# A minibinder at the strand–helix groove of SUMO

The target was the small ubiquitin-related modifier (SUMO) of Thalictroideae: MSEAADDDHIKLKIKDQNGKEMFFRIKRTTELGKVIKTYCDRQAMDPKIVRFFCDGQRIRGSETPAELDMDDDVEIDAMIHQTGG

The starting design was a 70-residue minibinder: NNYGNMKITIYILDNEKEVEEKREEIKKMAKEEDIEVEISYDKKEKPYRILLKKKDGSLQQIILIPLPDQ

Co-folded model of the target and the binder:
């Protein structure tokens, strides 16, 4: 399906350590904490054990794509912190 | 018969009105492209789910999630 122009939403890809991907469409003014919460809920993960990075910099839930100057098709790495491992 | 390559895209929207508008927008675009659409609820998830069934048999799932009105 061709992706029609979606002028108010950017596409985010979250990729975990196993290469599994999840795609989001959010406004540039949406707090990334909403994305993080949704990702963790659907993966049945505690958000306290997961950290999210874009270009090697940690993302905080209070930040927005606009504040981070994110472009369409941005990739976010989800890093699951394991204890005892 | 298997769903091995289903693509899932999640929209986070400001409210239920935007969910309704996006759902109708997707249905209109799918009709124009002759794509079969199935809409379903999952009572546990409470997000609106749209399943797009292309004629070649490929599937795309779109999930619309309204932010709470606080």
């Amino acid at each position: 399906m061709s992706e029609a122009a979606d002028d108010d939403h950017i596409k985010l890809k979250i990729k975990d350590q196993n290469g599994k991907e999840m795609f989001f469409r959010i406004k540039r003014t949406t707090e990334l904490g909403k994305v993080i919460k949704t990702y963790c809920d659907r993966q049945a993960m505690d958000p306290k054990i997961v950290r999210f990075f874009c270009d090697g910099q940690r993302i905080r839930g209070s930040e927005t794509p606009a504040e981070l100057d994110m472009d369409d098709d941005v990739e976010i790495d989800a890093m699951i912190h394991q204890t005892g491992g | 018969n298997n769903y091995g390559n289903m693509k899932i895209t999640i929209y986070i929207l400001d409210n239920e009105k935007e969910v309704e508008e996006k759902r109708e927008e997707i249905k209109k675009m799918a009709k124009e492209e002759d794509i079969e659409v199935e809409i379903s609820y999952d009572k546990k998830e409470k997000p609106y789910r749209i399943l797009l069934k292309k004629k070649d048999g490929s599937l795309q799932q779109i999930i619309l999630i309204p932010l709470p009105d606080q």

The site was a groove between a target strand, Met22 to Ile26, and a helix bearing Lys34, Val35, Thr38 and Arg42. The binder's first strand paired with the target strand through backbone hydrogen bonds, and its Asp14 and Glu18 formed salt bridges to the target's Lys27. Every structure and outcome here was computed, with nothing measured in a laboratory. Each candidate was built on the best design so far, called the working design, and compared with it.

## The paired strand and Arg42

The first candidate carried I12L and Q61L, which made it a better predicted binder than the starting design. Like the isoleucine before it, the binder's Leu12 lay against the target's Phe24, Ile26, Lys34 and Val35 and kept a backbone hydrogen bond to Arg25. Position 61 made no lasting contact as either residue. Elsewhere, the binder's Ile63 reached the target's Arg42, while Tyr11 lost a hydrogen bond to the target's Asp6. Leucine may have fitted the groove better, although the contacts did not establish this. Both edits entered the working design.

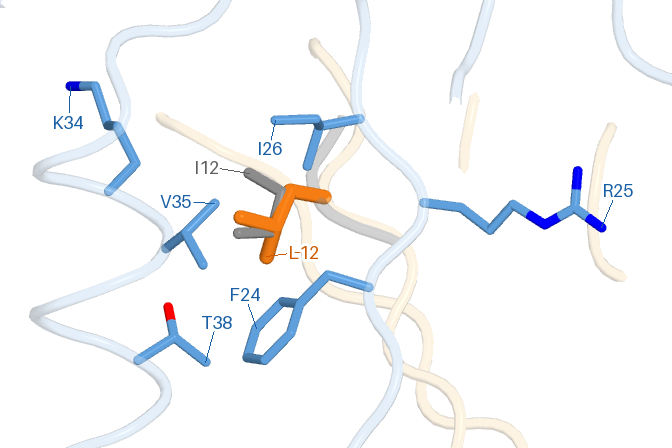
I12L beside target Phe24, Ile26, Lys34 and Val35, with the old side chain gray, the new one orange and target residues blue. In every panel, a dashed line is a polar contact in that particular model; the text goes by what most predictions agree on, which may be fewer bonds.

Taken together, I10V and R49E appeared to favor binding in the model. The binder's Val10 kept its backbone bonds to the target's Phe23 and Arg25 and its contact with Phe24, but gave up isoleucine's reach to Met22, Thr38 and Arg42. On the binder's third strand, Arg49 had had no stable partner, whereas Glu49 formed a salt bridge with the target's Arg42. Complementary charge plausibly contributed, though the edits were not separated. Both were carried forward.

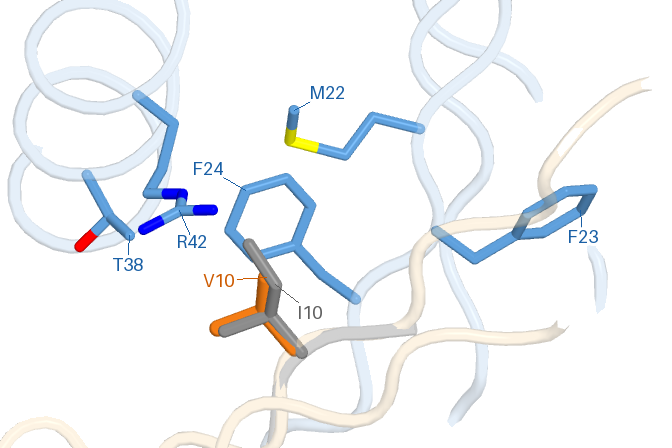
I10V near target Met22, Phe23, Phe24, Thr38 and Arg42.

With K7Y and I63Q, binding was expected to decrease. The binder's Lys7 had rested against the target's Phe23, which tyrosine only grazed. Gln63, on the fourth strand, exchanged isoleucine's nonpolar contact with the target's Arg42 for a hydrogen bond, and the binder's Ile8 also met Arg42. Lysine and arginine both have hydrocarbon stems that can pack, and such packing may have been worth more than the new bond. Neither edit was kept.

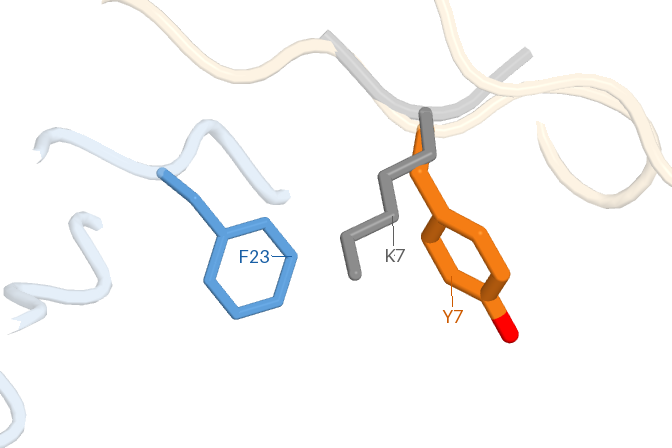
K7Y beside target Phe23.

## The target's amino terminus and the middle of the strand

The variant with E33K and Q70N behaved in the prediction as a compromised binder. Glu33, in a binder loop, had touched the target's Met1, and lysine did not. The binder's Glu18 also lost its salt bridge to the target's Lys27, while position 70 stayed clear of the target. Either lost contact could have mattered, and the working design stood.

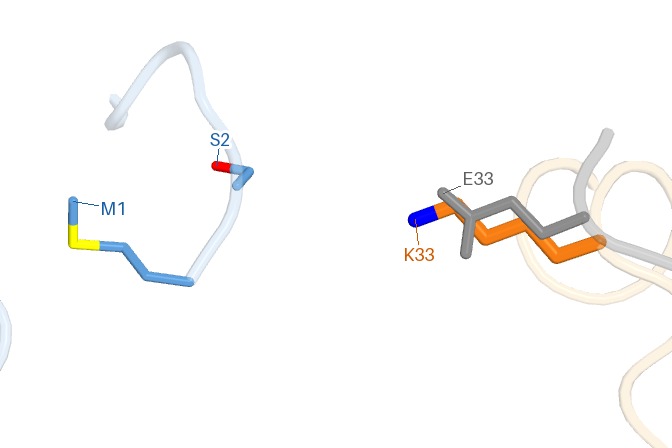
E33K near target Met1 and Ser2.

N1S and V10I made the minibinder a poorer predicted binder. Position 1 had no steady partner before or after. The restored Ile10 again reached the target's Met22, Thr38 and Arg42, and the binder's Met29 met the target's Met1. The added contacts did not explain the decline, and the pair was dropped.

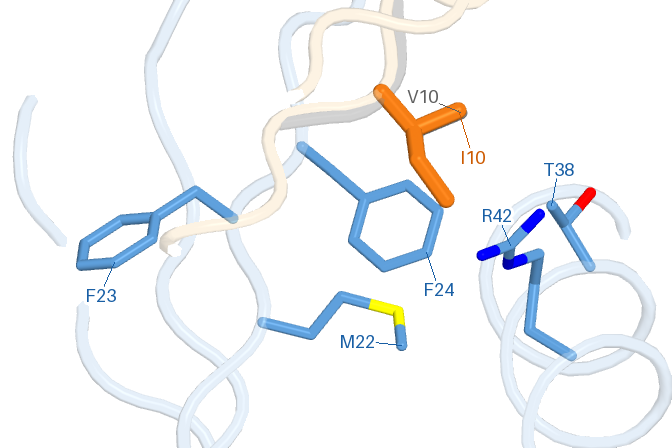
V10I among target Met22, Phe24, Thr38 and Arg42.

V10I, now joined by K28A, appeared to disfavor modelled binding. Position 28, in the binder's helix, engaged nothing on the target. Ile10 added contacts with the target's Met22 and Thr38, and Leu12 also touched Thr38, but the binder's Asp14 no longer lay against the target's Lys27. The extra bulk may have shifted the strand. Val10 and Lys28 were retained.

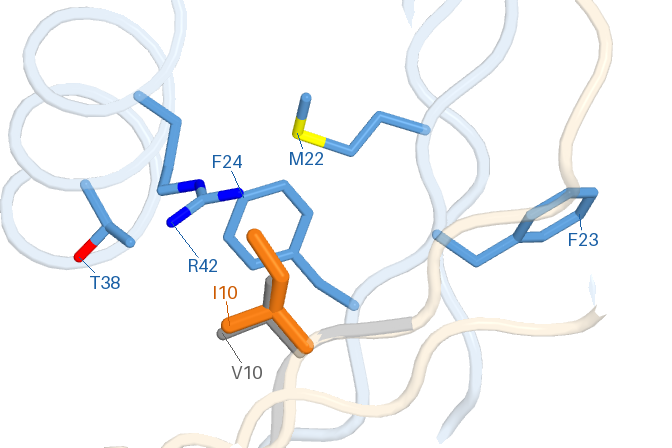
V10I near target Met22, Phe24 and Thr38.

Once E33K and K44E were introduced, binding was expected to fall below that of the working design. The binder's Lys33 again failed to hold the target's Met1, and Asp14 lost its close fit against the target's Lys27. Loop position 44 made no lasting contact with either charge. The recurring loss at Met1 cast suspicion on E33K without isolating it, and both edits were set aside.

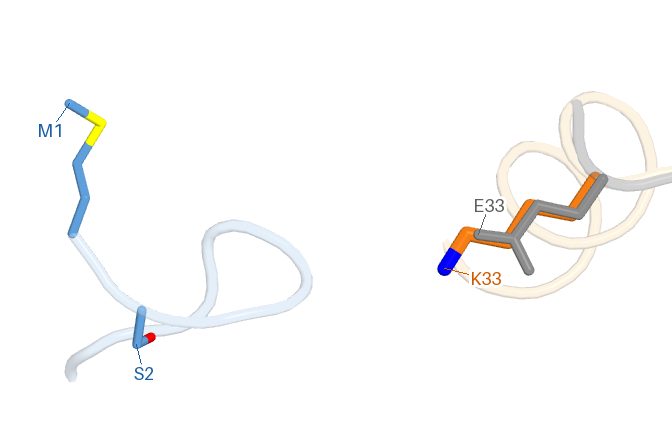
E33K beside target Met1 and Ser2.

The candidate with E33R and E49R behaved as a weaker binder in the model. Neither arginine found a stable partner, so the contact with the target's Met1 and the salt bridge to its Arg42 both disappeared. Positive charge probably suited this lysine- and arginine-rich site poorly. The working design kept both glutamates.

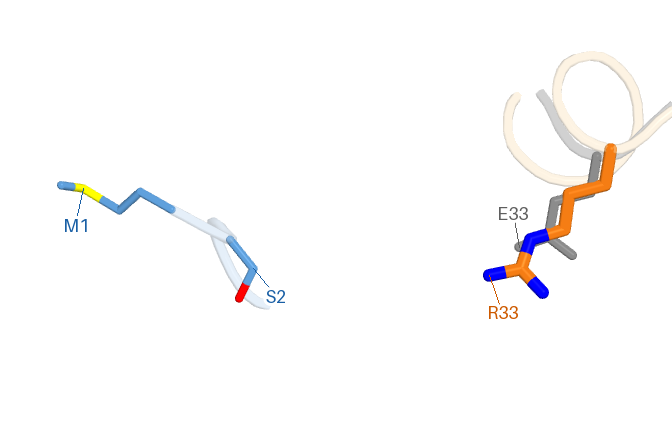
E33R near target Met1 and Ser2.

Relative to the working design, V10I and E21K gave a poorer predicted binder. Ile10 regained the target's Met22, Thr38 and Arg42. Helix position 21 stayed out of contact, but the binder's nearby Glu18 lost its bridge to the target's Lys27, and the pair was discarded. Isoleucine had now accompanied a decline with three different partner edits, suggesting that valine suited position 10 better despite touching less of the target.

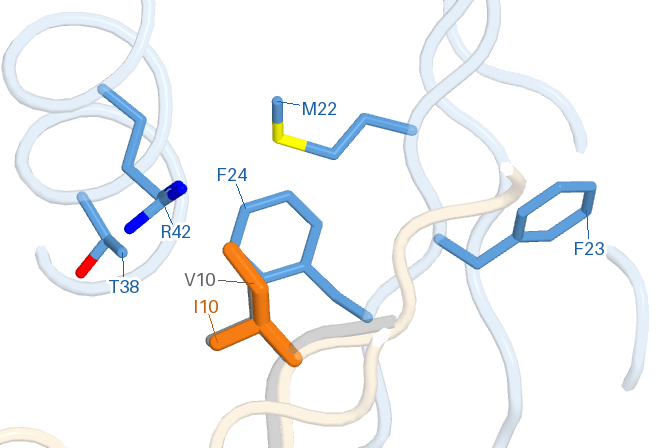
V10I beside target Met22, Phe24, Thr38 and Arg42.

## The target's helix and the floor of the groove

In combination, K46G and I63P appeared to disfavor binding in the prediction. Loop position 46 had no steady target contact as either residue. The binder's Pro63 only brushed the target's Arg42, against which isoleucine had rested. Proline also lacks a backbone amide hydrogen and may have disturbed the binder's fourth strand. Neither edit was adopted.

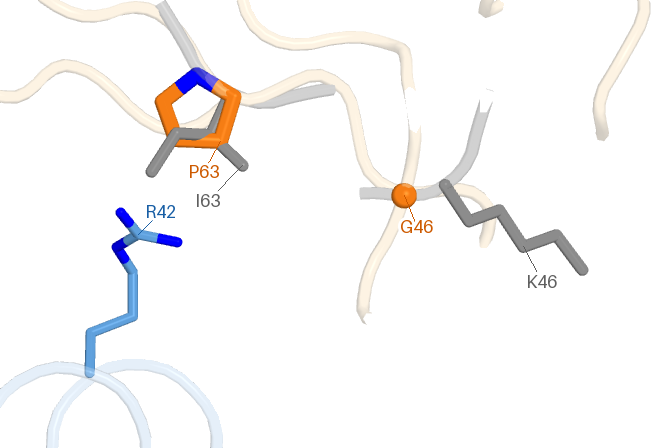
I63P and K46G, shown with target Arg42.

With L12V and E36M, binding was expected to decrease sharply. The binder's Val12 kept the backbone bond to the target's Arg25 and still touched Ile26, but no longer reached Phe24, Lys34 or Val35. Loop position 36 remained out of contact, and Val10 picked up the target's Met22. Valine, one carbon smaller than leucine or isoleucine, probably left the groove underfilled. The working design was unchanged.

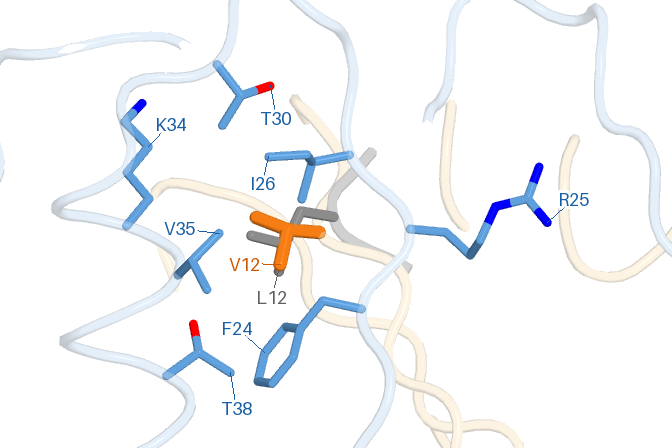
L12V among target Phe24, Ile26, Lys34 and Val35.

The variant carrying M29Y and E49Q behaved as a compromised binder in the model. Tyr29, in the binder's helix, made glancing contact with the target's Met1 and Glu3, where methionine had made nothing lasting. Gln49 only skimmed the target's Arg42. Because glutamine resembles glutamate in size but lacks its charge, the lost salt bridge was a likely cause. The edits were not retained.

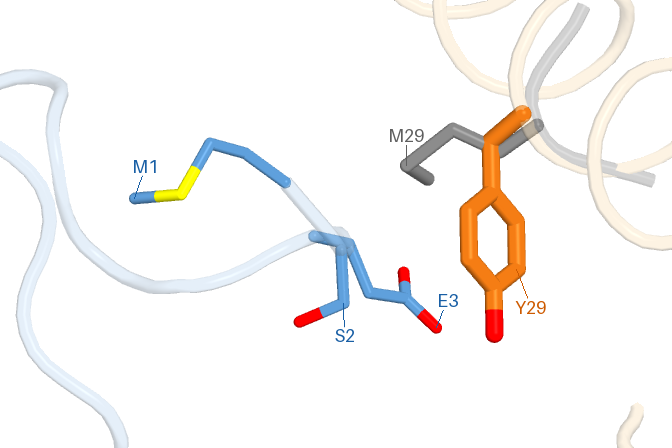
M29Y near target Met1, Ser2 and Glu3.

L12S and E33L made the minibinder a far poorer predicted binder. The complex could not be modelled with confidence, so no new contacts could be assigned. Small, polar serine presumably could not replace the binder's Leu12 against the target's Phe24, Ile26 and Val35, although the loss of Glu33 beside the target's Met1 may have contributed. The candidate was set aside.

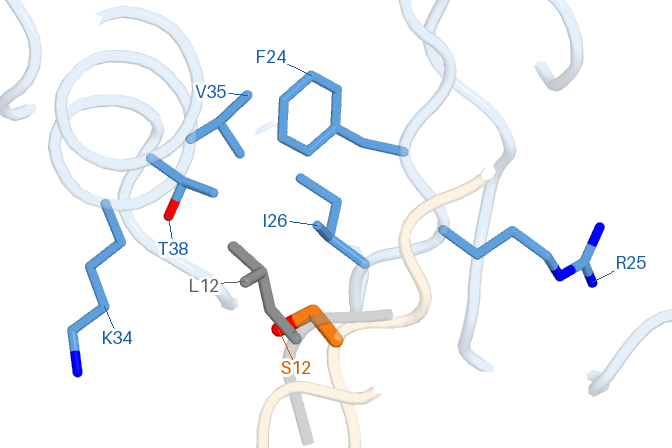
L12S with target Phe24, Ile26, Lys34 and Val35.

## The basic rim and the flanks of the strand

Taken together, D14Y and L67T appeared to disfavor modelled binding strongly. The binder's Tyr14 still lay against the target's Lys27 but could not form aspartate's salt bridge. In the binder's tail, the smaller Thr67 lost leucine's contact with the target's Lys34, while Val10 gained one with Met22. The hold on both lysines had loosened, and the share due to each edit was unresolved. Neither was kept.

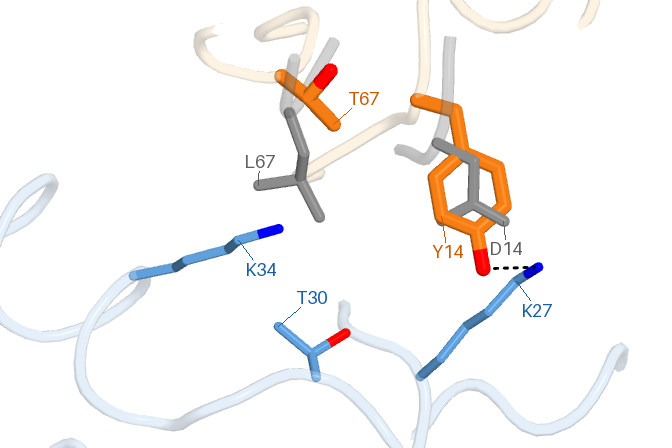
D14Y and L67T near target Lys27, Thr30 and Lys34.

Once E25F and E49R were introduced, binding was expected to decline. Position 25 of the binder's helix made no stable contact either way, and Arg49 forfeited the salt bridge to the target's Arg42. New contacts from Val10 to the target's Met22 and from Leu12 to its Thr38 apparently did not compensate. The working design stood, and the case for an acid at position 49 grew.

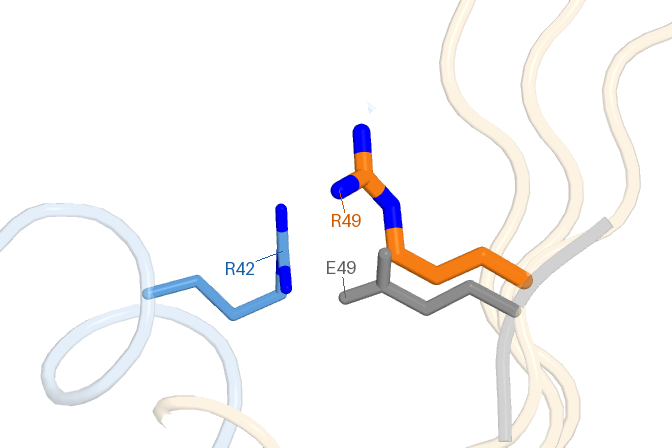
E49R beside target Arg42.

The candidate with V10N and E33N behaved as a severely compromised binder in the prediction. The binder's Asn10 kept valine's contacts and added a hydrogen bond to the backbone of the target's Phe23. However, Ile8 lost its own backbone bond to Phe23 and its contact with Met22. Asn33 left the target's Met1 and Asp14 loosened against Lys27, though Tyr11 gained the target's His9. Asparagine, polar and less suited to strands than valine, may have frayed the pairing. Both edits were dropped.

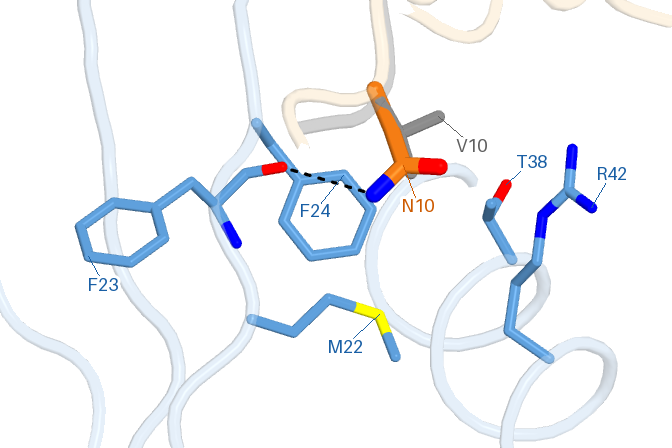
V10N near target Met22, Phe23 and Phe24.

Y11Q and L67Y yielded a poorer predicted binder than the working design. The binder's Gln11 lay against the target's Arg25, as tyrosine had. Tyr67 kept leucine's contact with the target's Lys34, and the tail added backbone hydrogen bonds to that lysine from Tyr67 and Pro68 and a salt bridge from Asp69. Meanwhile Leu12 lost the target's Phe24 and Val35, and Leu13 lost its His9. Gains at the rim seemed not to offset losses in the groove, and the pair was discarded.

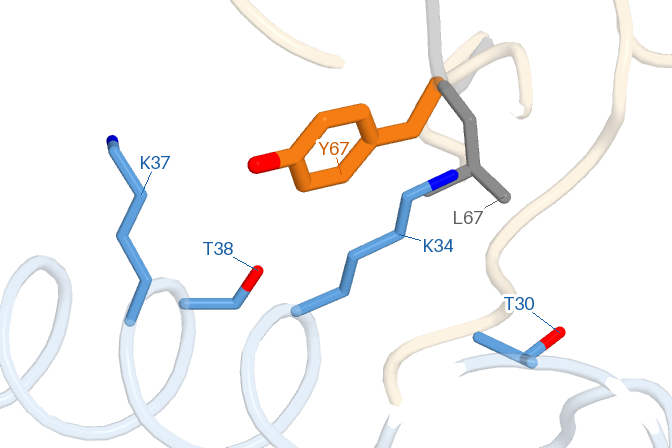
L67Y near target Thr30, Lys34, Lys37 and Thr38.

As a pair, Y11I and E33Q appeared to disfavor binding in the model. The binder's Ile11 still touched the target's Arg25, while Gln33 lost Met1. Again Leu12 parted from the target's Phe24 and Val35, and Leu13 from His9. Since these losses accompanied both replacements of Tyr11, its ring may have helped seat the neighboring residues. Neither edit was carried forward.

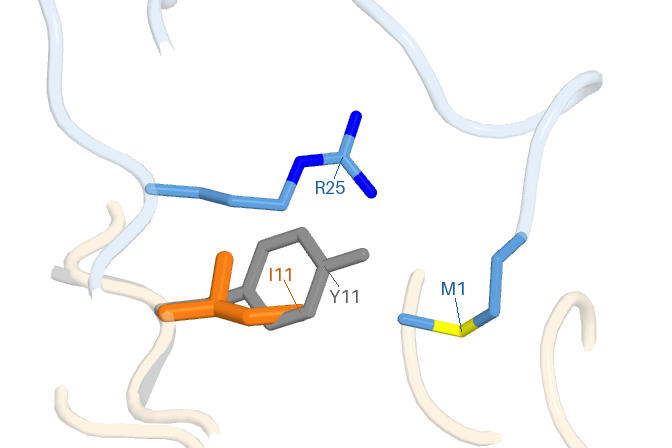
Y11I shown with target Met1 and Arg25.

## The interface as a whole

The best design overall was the second candidate, which carried I10V, I12L, R49E and Q61L. It was predicted to bind far better than the starting design, with a confidently modelled interface.

Its sequence was: NNYGNMKITVYLLDNEKEVEEKREEIKKMAKEEDIEVEISYDKKEKPYEILLKKKDGSLQLIILIPLPDQ

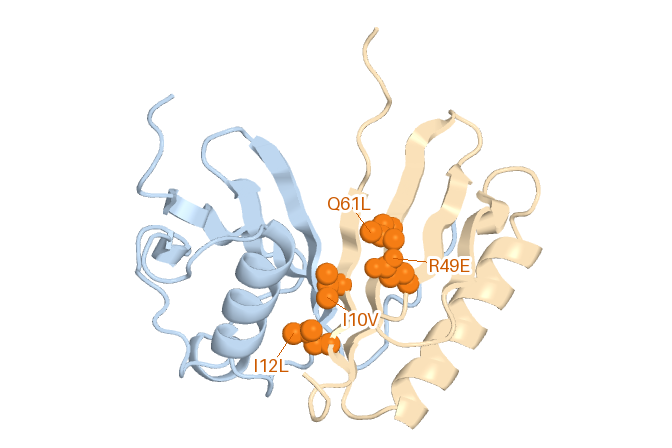
The final complex, with the target pale blue, the binder pale orange and side chains that differ from the start as orange spheres.

The predictions favored a binder strand paired with the target's Phe23 and Arg25 through the backbone of positions 8, 10 and 12. Position 12 called for a full-sized aliphatic side chain, such as leucine, against the target's Phe24, Ile26, Lys34 and Val35. Position 10 did best with compact, nonpolar valine, and position 11 with tyrosine.

Around this core, the models favored acids facing the target's basic residues: Asp14 and Glu18 at Lys27, and Glu49 at Arg42. Ile63 against Arg42, Leu67 against Lys34 and Lys7 against Phe23 supplied further packing. Glu33 also seemed worth keeping, although its partner, the target's Met1, was a probably mobile chain end.

Since edits always came in pairs, each preference remained an inference. The predictions argued against a small or polar residue at 12, isoleucine or asparagine at 10, glutamine or proline at 63, removal of the interface acids, and extra rim contacts gained at the expense of the groove.